# Swaps in a minibinder against a Bacillota HNH endonuclease

Target, an HNH endonuclease from Bacillota (possibly one domain of it): MRDDFSQRTKDLLANRVGWKCSNPNCRKATRGAGTGKENIINIGIASHITAASKGGPRYDENITSQERASAENGIWLCQSCSKLIDSDVNRYTIAKLKKWKEISEQMAVLDLEEATAEEQHEDKELIKFFVQCFDRPAFQDRIYQEGRMEDFDRSSRPLKETNPEDISRRKNGRF

Starting binder: QSYFKRKFDTKEDKKLLDELMQIAKEMRKRGASPKVKEEAEEAVAKIMKTYGRKESIEAFKYQLIRL

Predicted starting complex, target first:
């Protein structure tokens, strides 16, 4: 496939999230030992955030084939979540998937920081990591979005279709 | 399909979650200067002391995944 991920890119995507599904509400394990001394079960999928080919889900004609096949356009998901995001592209937007990816990478780091803090009986670095997560664009955009929803509920009016400026603010994180 | 088993649905759970979110809201309001980050770290440490270390770590994970 012209815009497929290389094996190195697939491994990078999976490693960065600790081989767990990048849907924050899922986090299902996707890799483990198989039967046999060298067999590995791998049920995760390196999924394209924007589709690999024209006509696919969330296809972006304005990026290059290299960008479509890059790690920046990939998200590591279990098979169920990979299928889910393509079943409703209006709900599972490019912006949402990029936030999922960011949060899941943070969860993988948090797992390491928590284990280290427990073994060393010292929470200072773990606490610094919590604060860093609060400062990251995905979390800050969530706070922004919740404020907009509160204003919407008070006004009793439906949300308008998002203009490009609003989409840009939702994506203001540079991960 | 959620991996996270705990639901944080008691009054005390909601208060803990709200206090964590208030730290993030304060950082957005004031900006994330080194001083504000240090105050946020102190606030997180106080939360862990008040609600318990394990409970607070789990609450933070819960808030993180509630995108």

The 67-residue binder lay with its three helices against a mostly helical face of the target. Hydrophobic target residues there included Met107, Leu110, Ile127, Phe130, Val131, Phe134, Phe139 and Ile143, alongside the charged Glu114, Asp123, Asp135 and Arg142.

All structures and outcomes here came from computation, and none was measured. Each candidate carried one swap and was compared with the template, the best design up to that point.

## 1. M21E

Met21, in binder helix 1, packed against target Phe139 and Arg142. The sequence containing M21E was predicted to bind more loosely, and the template stayed unchanged. The pose shifted, and Glu21 touched target Ile143 instead, close to Glu146. Losing hydrophobic contact with Phe139 probably hurt, perhaps compounded by repulsion between the glutamates.

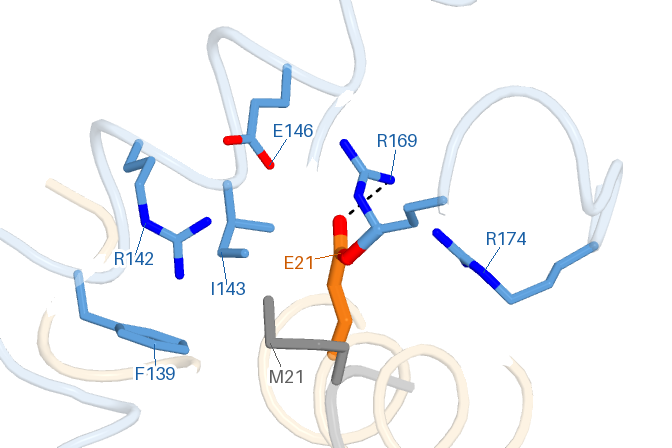
M21E, with the old side chain in gray, the new one in orange, and target residues including Phe139, Arg142, Ile143 and Glu146 in blue. The close-ups each come from a single predicted structure, whose polar contacts are dashed; a bond that most other predictions lack is treated as absent in the text.

## 2. I65M

Ile65, in binder helix 3, rested on target Pro24 and Met107. The model estimated that I65M boosted binding, and this candidate became the template. Met65 kept those partners and also reached target Arg27, although binder Lys37 lost its salt bridge to target Asp135. A longer, unbranched side chain probably fitted better against the target loop.

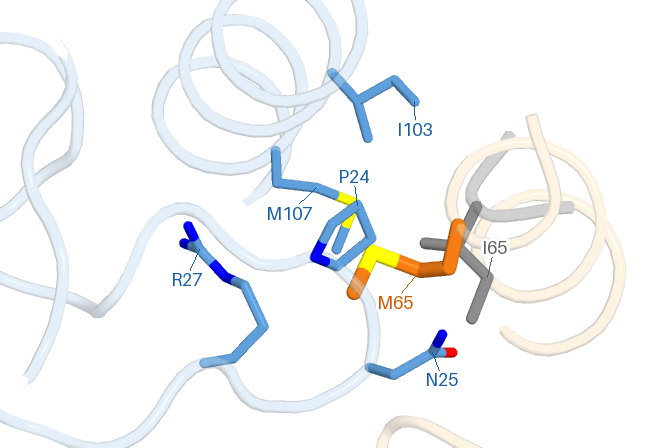
I65M beside target Pro24, Arg27 and Met107.

## 3. F4M

Phe4, in the binder's N-terminal loop, had no lasting contact with the target. F4M was predicted to weaken binding greatly and was dropped. Met4 made no lasting contact either, but helix 3 lost packing against target Ile103, Met107 and Phe139. Local contacts did not explain the result, though Phe4 may have supported the binder's own fold.

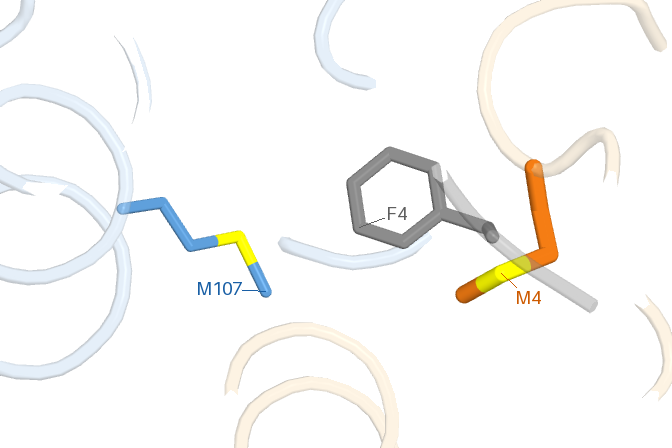
F4M, shown with target Met107.

## 4. F60W

Phe60, in binder helix 3, sat among target Leu110, Phe130, Cys133, Phe134 and Phe139. Predicted affinity with F60W was severely compromised, and the swap was discarded. The model could not place this candidate on the target with confidence. The pocket likely matched a phenyl ring closely, leaving too little room for an indole.

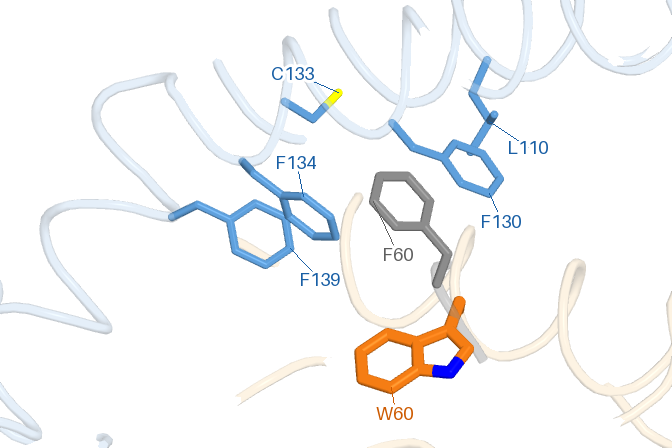
F60W overlaid on the template's pose, among target Leu110, Phe130, Cys133, Phe134 and Phe139.

## 5. M27R

Met27, in binder helix 1, lay against target Val131, Phe134 and Asp135. In this model, M27R appeared to leave the binder far worse at binding, so Met27 stayed. Arg27 of the binder formed a salt bridge with target Asp135 but lost Phe134, and helix 2 also gave up some packing. The ion pair apparently could not replace hydrophobic contact with the aromatic ring.

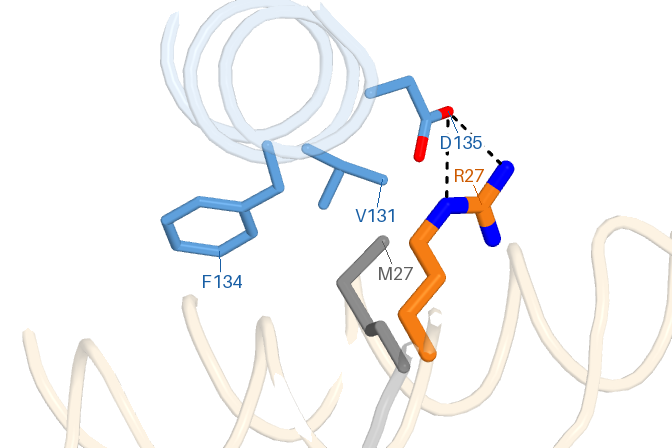
M27R with target Val131, Phe134 and Asp135.

## 6. R66H

Arg66, at the end of binder helix 3, sat near the similarly charged target Arg142. With R66H applied, binding was expected to strengthen, and the template now carried I65M/R66H. Binder His66 and Leu67 both formed backbone hydrogen bonds to Arg142, while binder Gln63 lost its hydrogen bond to that residue. Histidine is mostly uncharged at neutral pH, so it probably relieved the repulsion and let the binder's tail settle there.

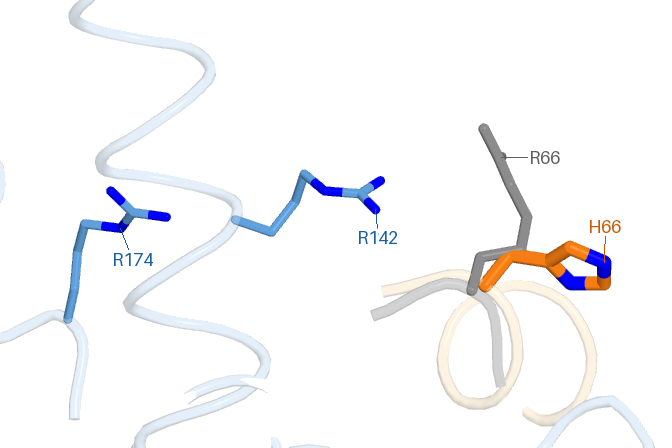
R66H near target Arg142 and Arg174.

## 7. E41N

Glu41, in binder helix 2, packed against target Ile127, Lys128 and Val131. The sequence containing E41N was predicted to bind much more loosely and was set aside. Asn41 reached only Ile127, and the pose moved. Asparagine was probably too short to cover this surface, and it also favors helices less than glutamate does.

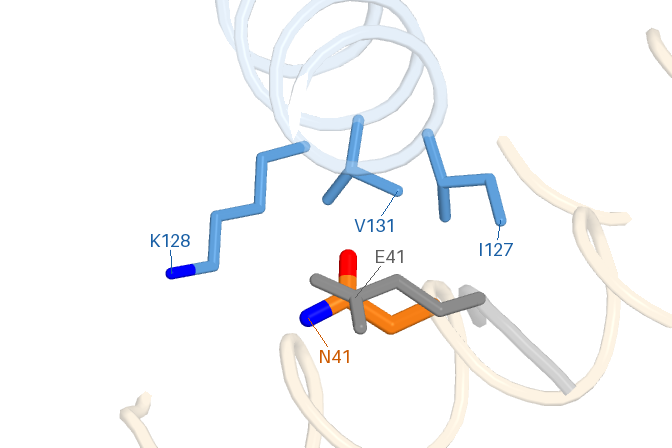
E41N with target Ile127, Lys128 and Val131.

## 8. R53M

Arg53, in binder helix 3, lay against target Asp123 and formed a salt bridge with it. The model estimated that R53M sharply diminished binding, so the arginine was retained. No reliable pose emerged. Methionine kept a long side chain but lacked the charge, suggesting that this acidic end of the site needed a positive partner.

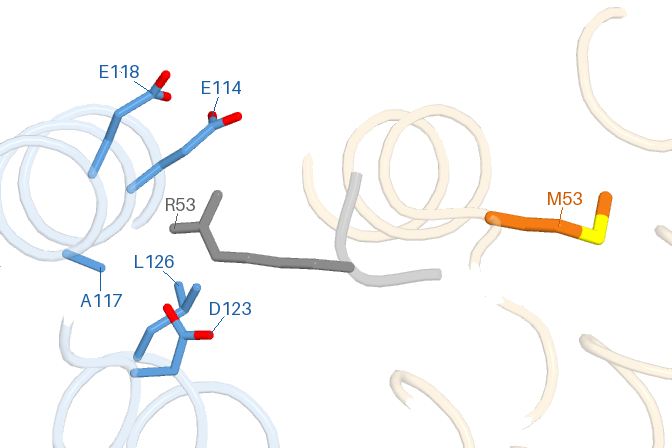
R53M overlaid on the template's pose, near target Glu114, Glu118 and Asp123.

## 9. K61R

Lys61, in binder helix 3, crossed target Met107 and Leu110 and formed a salt bridge with Glu114. K61R was predicted to weaken binding greatly and was not kept. Arg61 paired with both Asp111 and Glu114 on the target but left Met107, and binder Leu67 lost its backbone hydrogen bond to target Arg142. Lysine's packing on Met107 may have mattered more than added charge pairing.

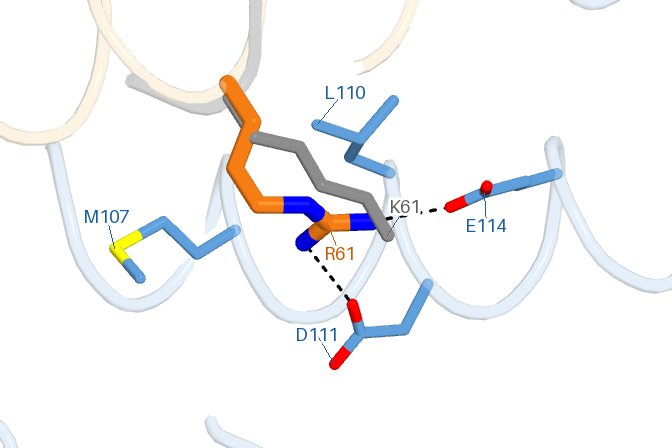
K61R with target Met107, Leu110, Asp111 and Glu114.

## 10. L67P

Leu67, the binder's last residue, touched target Ala138, Phe139 and Arg142, and its backbone hydrogen-bonded to Arg142. Predicted affinity with L67P fell steeply, leaving the template as it was. Pro67 lost Ala138 and the hydrogen bond, and several helix 1 contacts also disappeared. Proline's ring restricts the backbone and may have kept the tail from lying properly against Arg142.

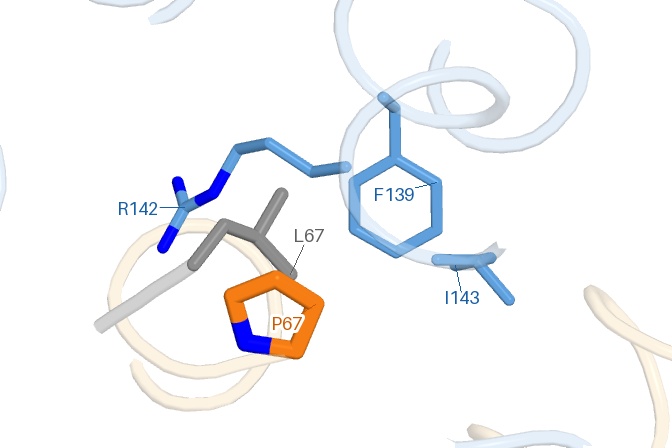
L67P, with the template overlaid on the candidate's pose, beside target Phe139, Arg142 and Ile143.

## 11. K25V

Lys25, in binder helix 1, packed on target Ile143 and formed a salt bridge with Glu146. In this model, K25V appeared to make a far poorer binder, and it went no further. Val25 kept Ile143 and gained target Arg148 and Met149, but the Glu146 bridge and binder Leu67's hydrogen bond to target Arg142 were lost. The new packing probably could not offset those losses, and valine also suits helices poorly.

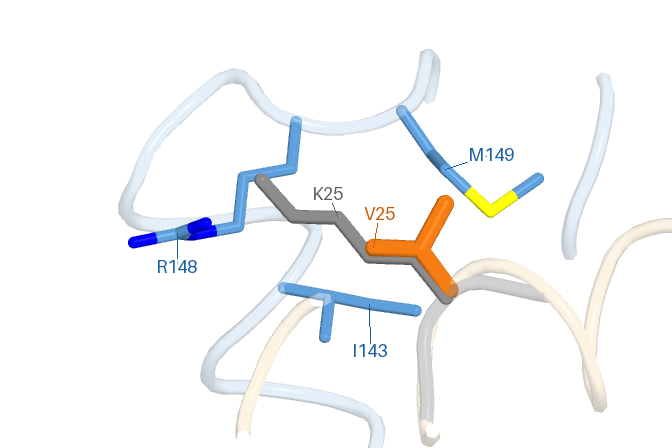
K25V, with the template overlaid on the candidate's pose, beside target Ile143, Arg148 and Met149.

## 12. K61H

Binder Lys61 still lay across target Met107 and Leu110, paired with Glu114. With K61H applied, binding was expected to weaken substantially, so the lysine remained. His61 held no stable contact with the target, and the pose shifted. Like arginine, histidine lost Met107, and it probably also lacked the reach and charge to pair with Glu114.

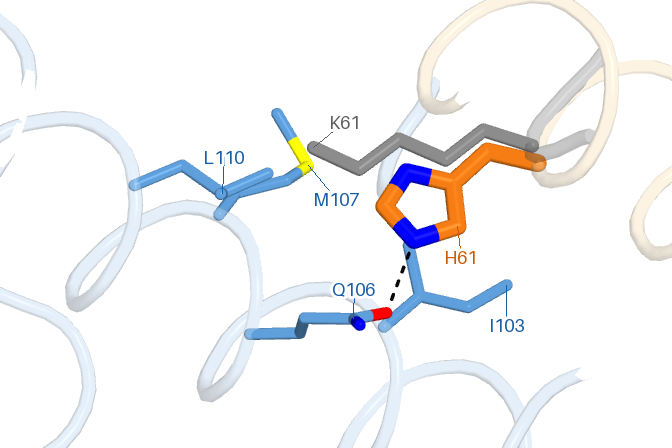
K61H, with the template overlaid on the candidate's pose, near target Ile103, Gln106, Met107 and Leu110.

## 13. M21Y

In the current template, binder Met21 touched target Phe139 and Ile143. The sequence containing M21Y was predicted to bind far more loosely and was rejected. Tyr21 lay against target Ile143 and Glu146, away from Phe139. Binder Phe60 also lost Phe139, and binder Lys25 lost its bridge to Glu146. Both tyrosine and glutamate gave up Phe139, suggesting that reaching it took a flexible, nonpolar side chain.

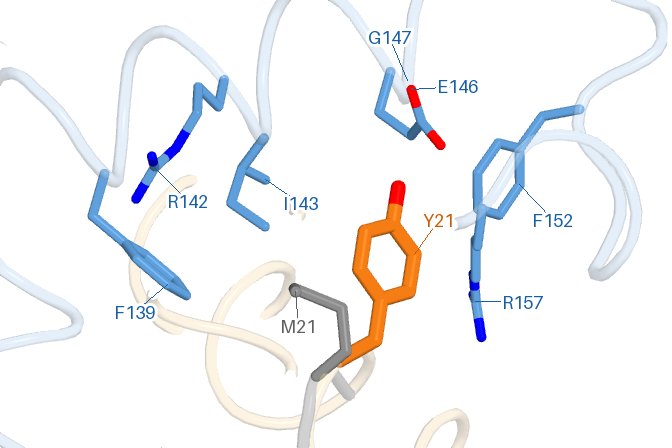
M21Y with target Phe139, Arg142, Ile143 and Glu146.

## 14. F60L

Binder Phe60 filled the pocket formed by target Leu110, Phe130, Cys133, Phe134 and Phe139. The model estimated that F60L greatly diminished binding, and the template was unchanged. Leu60 reached only Phe130 and Phe134. Leucine probably underfilled the space that tryptophan seemed to overfill, so size and shape appeared to matter beyond hydrophobicity alone.

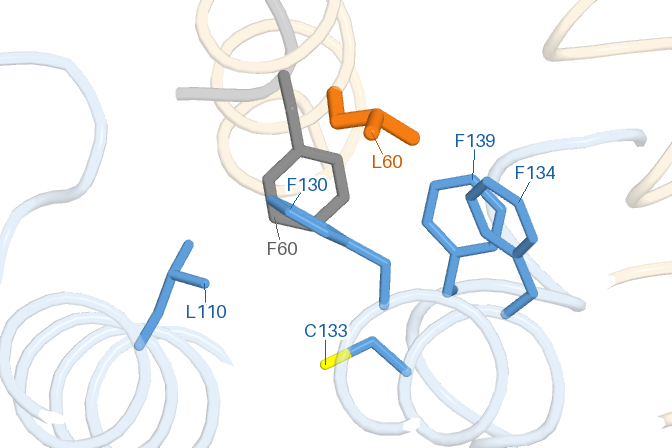
F60L among target Leu110, Phe130, Cys133, Phe134 and Phe139.

## 15. M48H

Met48, in binder helix 2, rested against target Asp123 and Ile127. M48H was predicted to weaken binding severely and was not carried forward. The model found no dependable placement for this candidate. A rigid, polar ring may have been unable to lie along Ile127 as methionine did.

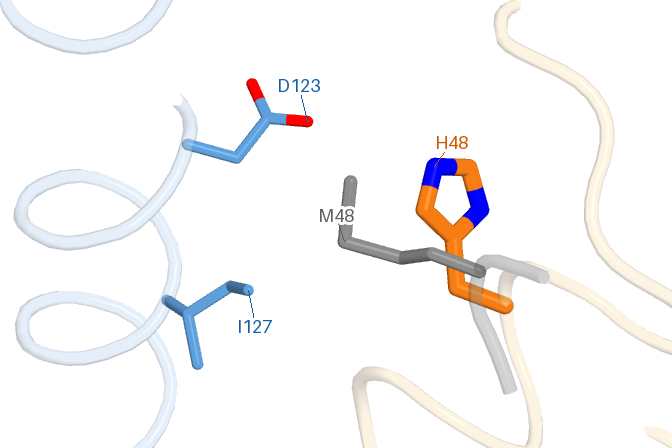
M48H overlaid on the template's pose, beside target Asp123 and Ile127.

## 16. A40Y

Ala40, in binder helix 2, packed against target Val131. Predicted affinity with A40Y was heavily compromised, so the alanine stayed. Tyr40 only grazed Val131, the pose shifted, and helix 1 lost contacts with target Ile143 and Glu146. The helices probably approached too closely here to accommodate a large ring.

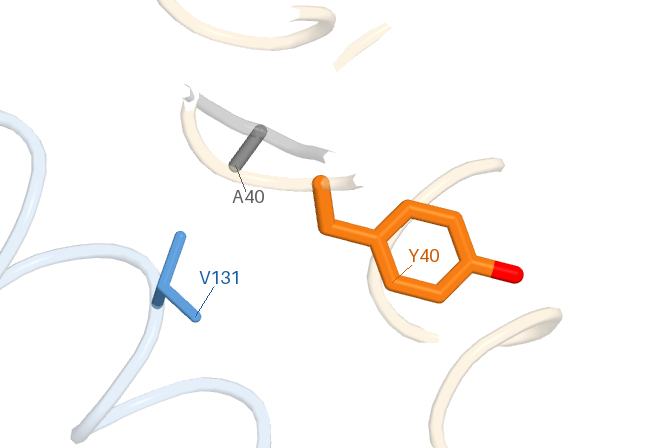
A40Y beside target Val131.

## The best design

The best design carried I65M/R66H. It was predicted to bind far better than the starting binder, and its interface was modelled with confidence.

Final binder: QSYFKRKFDTKEDKKLLDELMQIAKEMRKRGASPKVKEEAEEAVAKIMKTYGRKESIEAFKYQLMHL

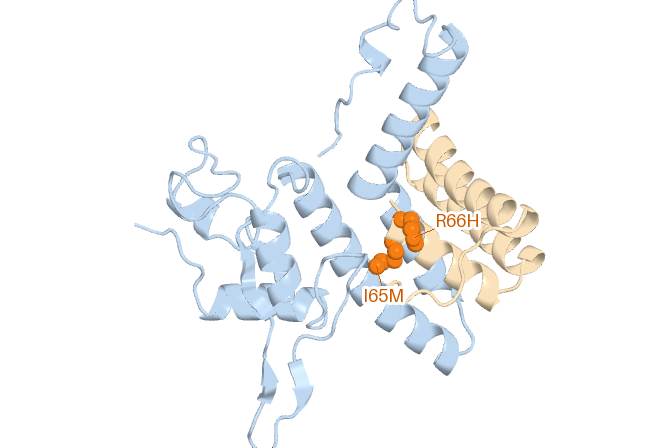
The whole final complex, with the target in pale blue, the binder in pale orange and the side chains that differ from the start as orange spheres.

## What this target wants from a binder

The predictions favored a closely fitted hydrophobic center. Binder position 60 did best with phenylalanine in the pocket around target Phe130 and Phe134. Methionine suited binder positions 21, 27 and 48, against target Phe139, Phe134 and Ile127 respectively. Near target Val131, binder position 40 favored the small alanine and position 41 the longer glutamate. Binder Val44 and Leu64 added packing but were never varied.

Around that center, the model favored long, positive side chains facing the target's acids: binder Lys25 with Glu146, Arg53 with Asp123, and Lys61 with Glu114. At the binder's C-terminus, it preferred Met65 reaching the target loop at Pro24 and Arg27, followed by a mostly neutral His66 and by Leu67, both with backbone hydrogen bonds to target Arg142.

The predictions argued against placing like charges together, resizing the ring at binder position 60, crowding position 40, ending on proline, or trading hydrophobic packing for a new salt bridge. They also favored keeping binder Phe4, even though it had no lasting contact with the target.